The target is Rv0767c, an uncharacterized HTH-type transcriptional regulator from Mycobacterium tuberculosis.

Target sequence: MSSDVLVTTPAQRQTEPHAEAVSRNRRQQATFRKVLAAAMATLREKSYADLTVRLVAARAKVAPATAYTYFSSKNHLIAEVYLDLVRQVPCVTDVNVPMPIRVTSSLRHLALVVADEPEIGAACTAALLDGGADPAVRAVRDRIGAEIHRRITSAIGPGADPGTVFALEMAFFGALVQAGSGTFTYHEIADRLGYVVGLILAGANEPSTGGSE

Starting binder sequence: SVDEILELVDEAIEEDDEEKSMEILKKAAKKLLKLAKKDPKGEAFLEWLKDIALMILDNHEFNSSFNEKKAKEAIKELKRNIKAFKKELK

Predicted structure:
């Protein structure tokens, strides 16, 4: 019944409600992260097929109902694990490092984020590919894509060509699928990304109407 | 101005309180965006610098491994990039 436009000027003097909202957010983030850490630990011990949100909640010592307020499905939970790992990857933006090396390093760091834990890598691939109908999984996929996009554009530098960025993204996602499916190891894909980057960047630098042709 | 942004970045580096440091960096990012809208020649570079600053802020909020040392190193890297931009304007 309350108006959603209830602009309560007194709300700005409600330090207690603001302090409680900040405290609630910190508690929510702590719980969210505790469940993510438990999911990581569970994936080191169990396959994707055997993982459930209830099992992860029990390991995190939270009620299943609490875990479900943060994660709608195991695919959503595992997608959030991968997003968290991607966000931990350092950005390579130092202008003293040549641009092709910045791009290669960024993609290599992203590719290696699960290299030491292939069960987690396989689970992430399965969750992202299998979760297509779940809007929560799609939303996390979009956020993962955005994180990869900003790392690529940041590594390229000012005025990154959208076609070049798209090509790098497509090549990188293809590499991740091959590694997550077991066709190649993550280390093999990471080693090959430098060559792929070189091909894409060389194509981007060709004059479309230049005198060399 | 780019000098005002560099002063904010220096303040963020020198600030011991991590939350205050991030608030200062947020101010720098806002000024980068405003300057980008006013400077057609520098827009792409200024947008890129703004995006780097926003990435540092997002890491602080969402990345549990992004400690104060990594944050300071990232802000120092941003400072180098802003200086490189300023040099190219000459």
């Amino acid at each position: 019944m309350s108006s959603d436009v209830l602009v309560t000027t007194p709300a700005q003097r409600q330090t207690e409600p603001h302090a409680e909202a900040v405290s609630r957010n910190r508690r929510q983030q702590a719980t969210f992260r505790k469940v993510l850490a438990a999911a990581m630990a569970t994936l080191r011990e169990k396959s994707y097929a055997d993982l459930t949100v209830r099992l992860v909640a029990a390991r995190a010592k939270v009620a299943p109902a609490t875990a479900y307020t943060y994660f709608s499905s195991k695919n959503h939970l595992i997608a959030e694990v991968y997003l968290d790992l991607v966000r931990q990857v350092p950005c390579v933006t130092d202008v003293n490092v040549p641009m092709p090396i910045r791009v290669t390093s960024s993609l290599r760091h992203l590719a290696l984020v699960v290299a030491d834990e292939p069960e987690i890598g396989a689970a992430c691939t399965a969750a992202l590919l299998d979760g297509g109908a779940d809007p929560a999984v799609r939303a996390v996929r979009d956020r993962i894509g955005a994180e990869i996009h900003r790392r690529i554009t940041s590594a390229i530098g000012p005025g990154a060509d959208p076609g070049t960025v798209f090509a790098l993204e497509m090549a990188f996602f293809g590499a991740l699928v091959q590694a997550g499916s077991g066709t190649f190891t993550y280390h093999e894909i990471a080693d090959r990304l430098g060559y792929v980057v070189g091909l894409i960047l060389a194509g981007a630098n060709e004059p479309s109407t230049g005198g060399s042709e | 101005s780019v000098d005002e942004i560099l002063e904010l970045v220096d303040e963020a580096i020198e600030e011991d309180d991590e939350e205050k440091s991030m608030e200062i960096l947020k101010k720098a990012a806002k000024k980068l965006l405003k300057l980008a809208k006013k400077d057609p020649k520098g827009e792409a570079f200024l947008e890129w610098l703004k995006d780097i600053a926003l990435m540092i802020l997002d890491n602080h909020e969402f990345n549990s491994s992004f400690n104060e040392k990594k944050a300071k190193e990232a802000i120092k890297e941003l400072k180098r990039n802003i200086k490189a931009f300023k040099k190219e304007l000459k």

All structures and binding outcomes here are computed predictions, with no measurements behind them.

## Mutant 1

The starting binder, the first baseline, receives F to W at position 45 and F to E at position 62, both in helix 3. F45 rests on target P158, and F62 on target R87. With these mutations, predicted affinity rises sharply, and the mutant becomes the baseline.

W45 reaches target V95 as well as P158, while E62 makes a backbone hydrogen bond to target R33. The larger ring may bury more nonpolar surface, though either mutation could be responsible.

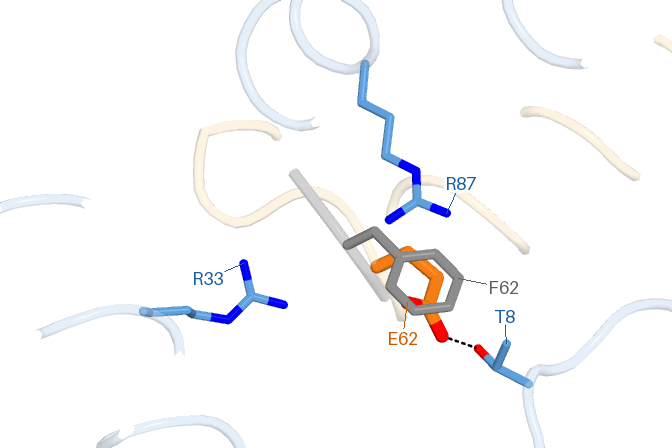
F to E at position 62 (old side chain gray, new orange), with target T8, R33 and R87 in blue. Dashes in these pictures mark polar contacts in a single prediction; the description keeps to bonds found in a majority of the models.

## Mutant 2

The mutations are L to K at position 33, away from the interface in helix 2, and W to F at position 48 in helix 3. W48 lies against target T93, V95, G157 and P158 and hydrogen-bonds to the S154 backbone. Relative to the baseline, the modelled association is little altered, and neither mutation is kept.

The pose shifts and that hydrogen bond disappears, but F48 covers much the same patch, suggesting that an aromatic ring suffices.

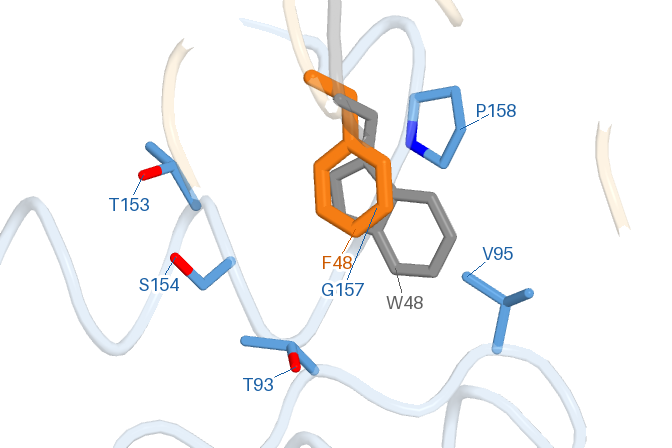
W to F at position 48, with target V95, S154, G157 and P158.

## Mutant 3

Helix 3 takes I to S at position 52 and E to N at position 61. I52 contacts target T93, while E61 only grazes target R33. The pair pushes predicted binding neither up nor down, so the baseline stays.

S52 has no stable contact, while N61 touches target A19 and hydrogen-bonds to target R26. Gains and losses may cancel.

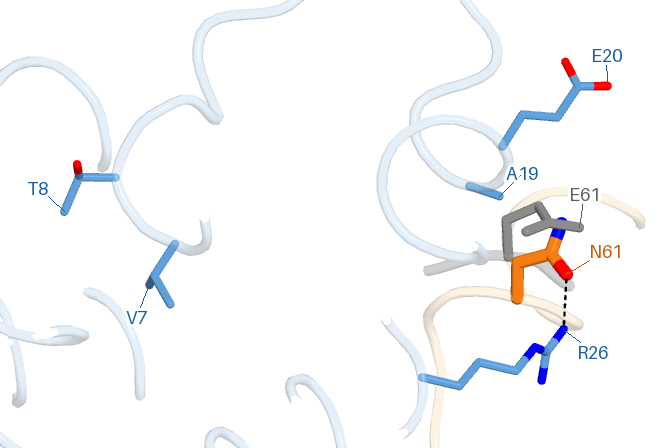
E to N at position 61, with target A19, E20 and R26.

## Mutant 4

A to F at position 44, in helix 3, accompanies E to N at position 61. A44 sits against target P158, and E61 skims target R33. Carrying both, the binder is expected to bind much like the baseline, which is retained.

F44 extends to target G159, and N61 makes a backbone hydrogen bond to target Q29. Extra bulk at position 44 seems to add little.

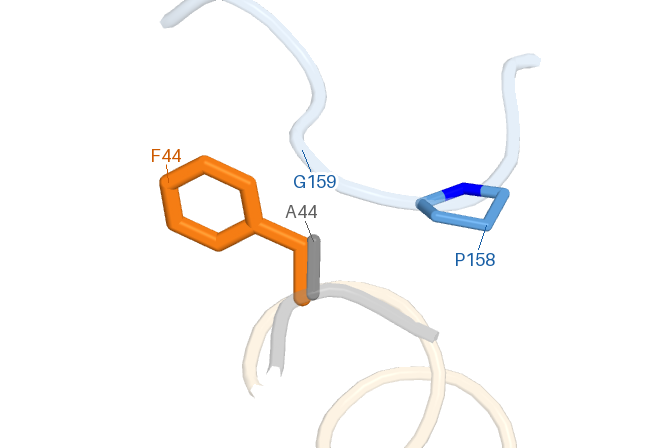
A to F at position 44, with target P158 and G159.

## Mutant 5

Helix 4 receives E to V at position 77 and K to E at position 83. E77 hydrogen-bonds to target T93 and the D94 backbone, close to D94's negative charge, while K83 has no regular partner. With this pair, computed affinity rises, making this the new baseline.

V77 rests on target D94, and E83 stays out of contact. Relief of charge repulsion plausibly outweighs the lost hydrogen bonds, although neither mutation is tested alone.

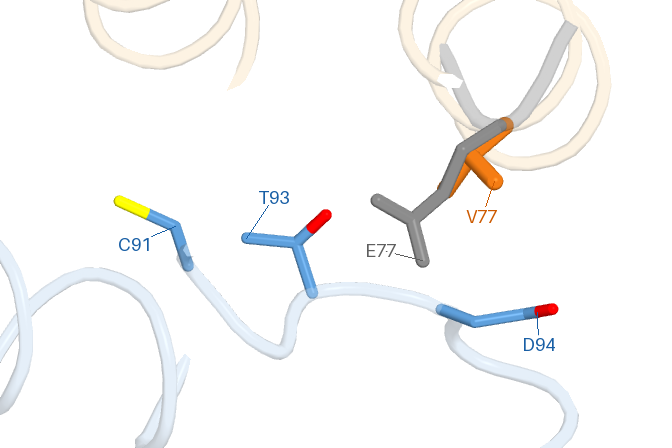
E to V at position 77, with target C91, T93 and D94.

## Mutant 6

This mutant combines W to E at position 48 with I to T at position 52. W48 covers target V95, G157 and P158 and bonds to the S154 backbone, and I52 meets target T93. The modelled association weakens greatly against the baseline, and both mutations are dropped.

No reliable binding pose emerges. Since serine at position 52 appears tolerated, the likelier cause is replacing a ring with a charge on a largely nonpolar patch.

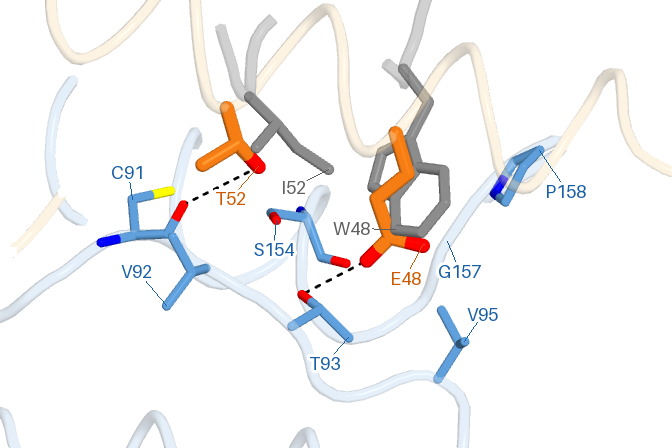
W to E at position 48 and I to T at position 52, with target T93, V95, S154 and P158.

## Mutant 7

The mutations are E to Y at position 62 and, in helix 4, N to V at position 81. In this baseline, E62 has a salt bridge to target R87 besides its bond to R33. N81 touches target V95 and hydrogen-bonds to the T93 and V95 backbone. The pair pushes predicted binding steeply downward and is discarded.

The binder cannot be placed with confidence. Valine's side chain cannot hydrogen-bond, which makes position 81 the stronger suspect.

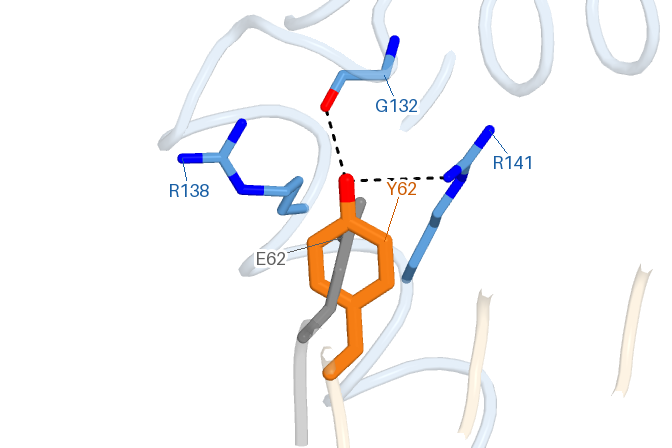
E to Y at position 62, with the baseline overlaid on the mutant's pose, and target G132, R138 and R141.

## Mutant 8

Here E to W at position 62 joins V to Q at position 77. E62 engages target R33 and R87, and V77 touches target D94. With both, the binder is predicted to be about as strong as the baseline, which stands.

W62 lies against target Q29 and R87 and keeps the R33 bond, while Q77 still touches target D94. Position 62 apparently accepts a large ring without needing the salt bridge.

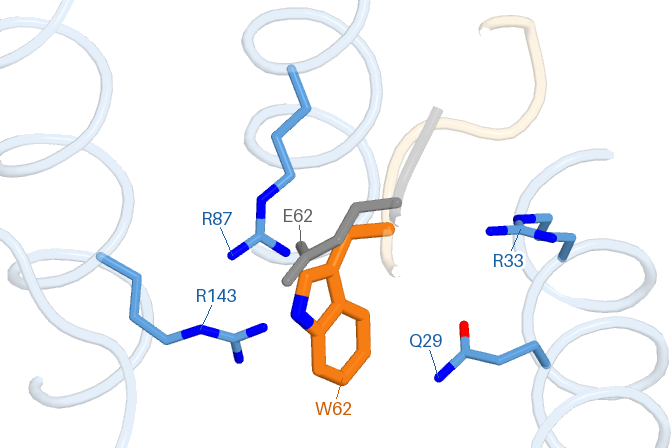
E to W at position 62, with target Q29, R33 and R87.

## Mutant 9

W to L at position 48 comes with A to L at position 84, in helix 4. W48 spans target V95, G157 and P158, whereas A84 just brushes V95. Predicted affinity falls sharply when the binder carries both, so neither is kept.

The pose is uncertain. Leucine may be a poor substitute for a flat ring at position 48, or may crowd the interface at position 84.

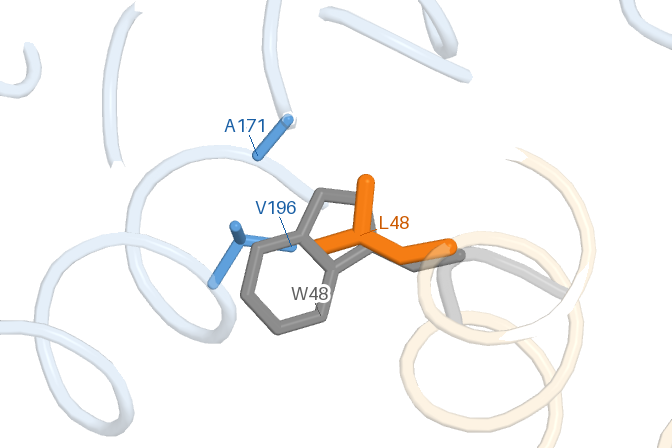
W to L at position 48, with the baseline overlaid on the mutant's pose, and target A171 and V196.

## Mutant 10

The binder takes S to G at position 64, in a loop, and N to H at position 81. S64 hydrogen-bonds to target R33, and N81 to the backbone of target T93 and V95. Compared with the baseline, the computed association is far weaker, and the mutant is set aside.

There is no dependable pose. Histidine may not match asparagine's bonding geometry, and glycine could also loosen the loop.

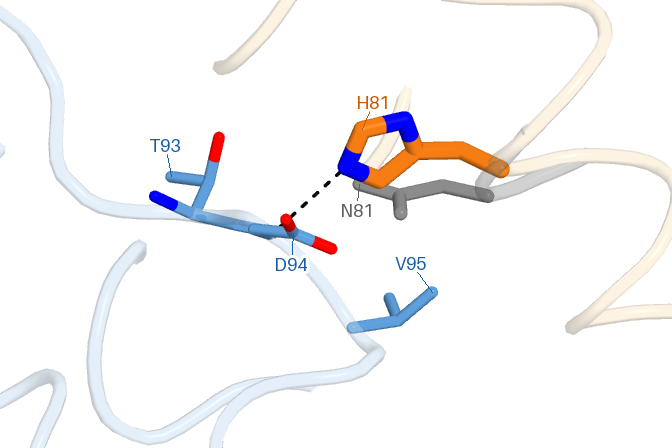
N to H at position 81, with target T93, D94 and V95.

## Mutant 11

This mutant has W to V at position 45 and N to S at position 81. W45 covers target V95 and P158, and N81 bonds to the target backbone at T93 and V95. Together they drive predicted binding far down, leaving the baseline in place.

The binder finds no convincing placement. Valine offers less surface, and serine is probably too short to bridge the backbone, so both may contribute.

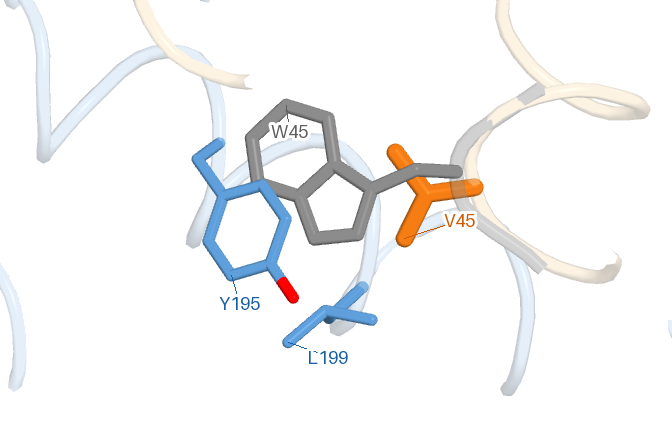
W to V at position 45, with the baseline overlaid on the mutant's pose, and target Y195 and L199.

## Mutant 12

Helix 4 gets K to D at position 69 and V to Q at position 77. K69 has no lasting contact, and V77 rests on target D94. Carrying these, the binder is predicted to roughly match the baseline, and neither is adopted.

D69 stays free, while Q77 touches target D94 and hydrogen-bonds to target T93. Glutamine and valine fare alike, which suggests that what matters at position 77 is avoiding negative charge.

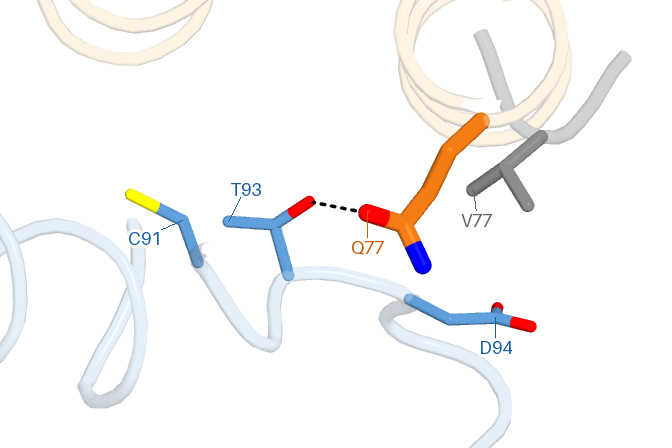
V to Q at position 77, with target C91, T93 and D94.

## Mutant 13

Helix 3 receives W to T at position 48 and D to Q at position 51. W48 lies over target V95, G157 and P158, and D51 scarcely reaches target R150. With both present, modelled affinity drops steeply, and the baseline is unchanged.

No trustworthy pose results. Threonine is probably too small to replace the ring, though an effect from position 51 cannot be excluded.

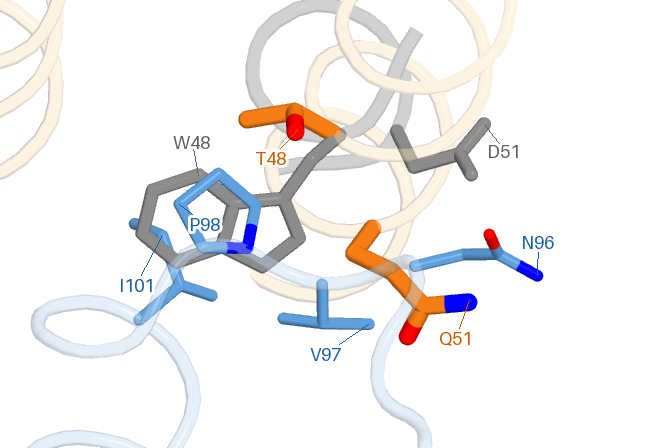
W to T at position 48 and D to Q at position 51, with the baseline overlaid on the mutant's pose, and target N96, V97, P98 and I101.

## Mutant 14

The mutations are E to K at position 7 in helix 1 and N to Q at position 59 in helix 3. E7 has no consistent contact, and N59 only skims target R87 and R151. Relative to the baseline, the predicted association strengthens, and both are carried forward.

Q59 hydrogen-bonds to the backbone of target R87, K7 remains unpartnered, and binder S64 lets go of target R33. Glutamine's longer reach may explain the gain, but the charge reversal could also contribute.

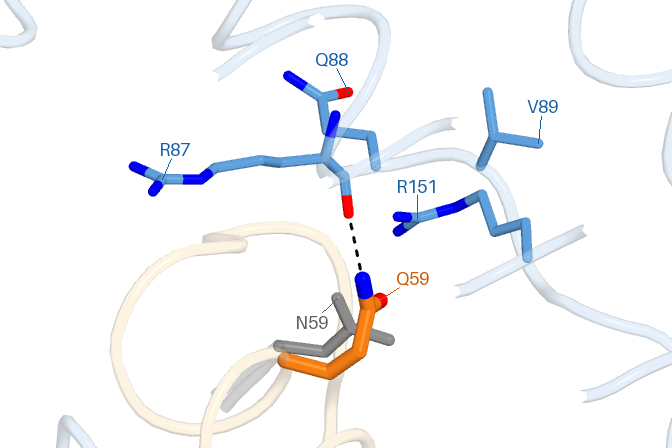
N to Q at position 59, with target R87, Q88, V89 and R151.

## Mutant 15

Helix 3 takes I to A at position 52 and L to I at position 57. I52 touches target T93, while L57 has no stable partner on the target. The pair moves predicted binding essentially nowhere and is not kept.

The pose shifts, bringing binder A52 and I56 against target V92. This rearrangement may compensate for the smaller side chain.

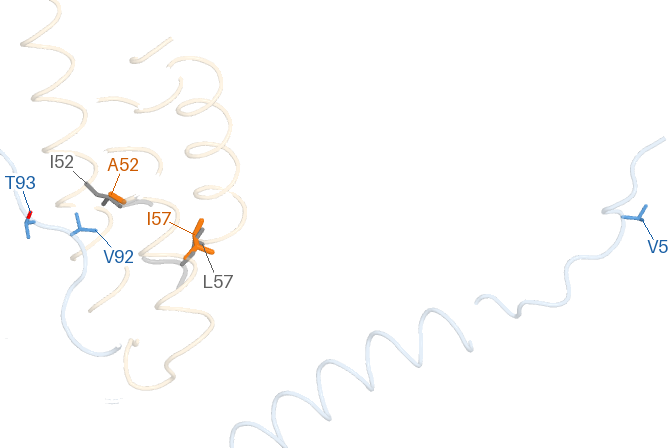
I to A at position 52 and L to I at position 57, with target V5, V92 and T93.

## The resulting design

Mutant 14 is the best overall, with a confidently modelled interface and far better predicted binding than the start. Its mutations leave it with K7, W45, Q59, E62, V77 and E83.

Final sequence: SVDEILKLVDEAIEEDDEEKSMEILKKAAKKLLKLAKKDPKGEAWLEWLKDIALMILDQHEENSSFNEKKAKEAIKVLKRNIEAFKKELK

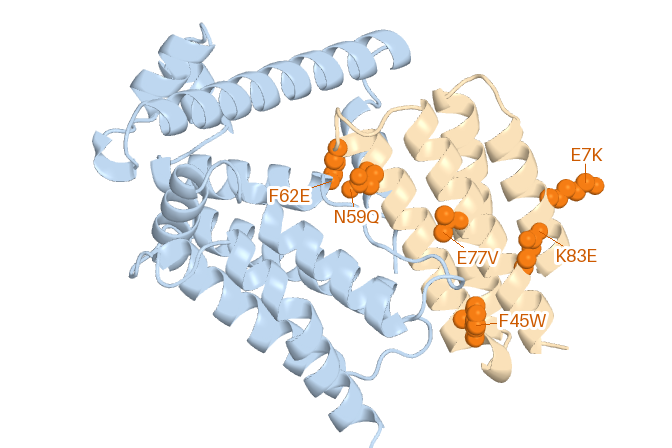
The final complex, with the target pale blue, the binder pale orange and side chains that differ from the start as orange spheres.

## What the target wants

The predictions favor an interface built on binder helices 3 and 4, although paired mutations make each preference an inference. Tryptophan at position 45 and an aromatic ring at 48 cover target V95 and P158. Asparagine at 81 and glutamine at 59 supply amides that bond to the target backbone, and an uncharged residue at 77 suits target D94. Binder M55 lies on target C91 and R150, while binder D58 and R80 form salt bridges with target R150 and D94, respectively, though these three positions are never varied.

Binder positions 44, 52, 61 and 62 appear more tolerant. The predictions argue against losing the ring at 48, replacing the asparagine at 81, or placing a negative charge at 77.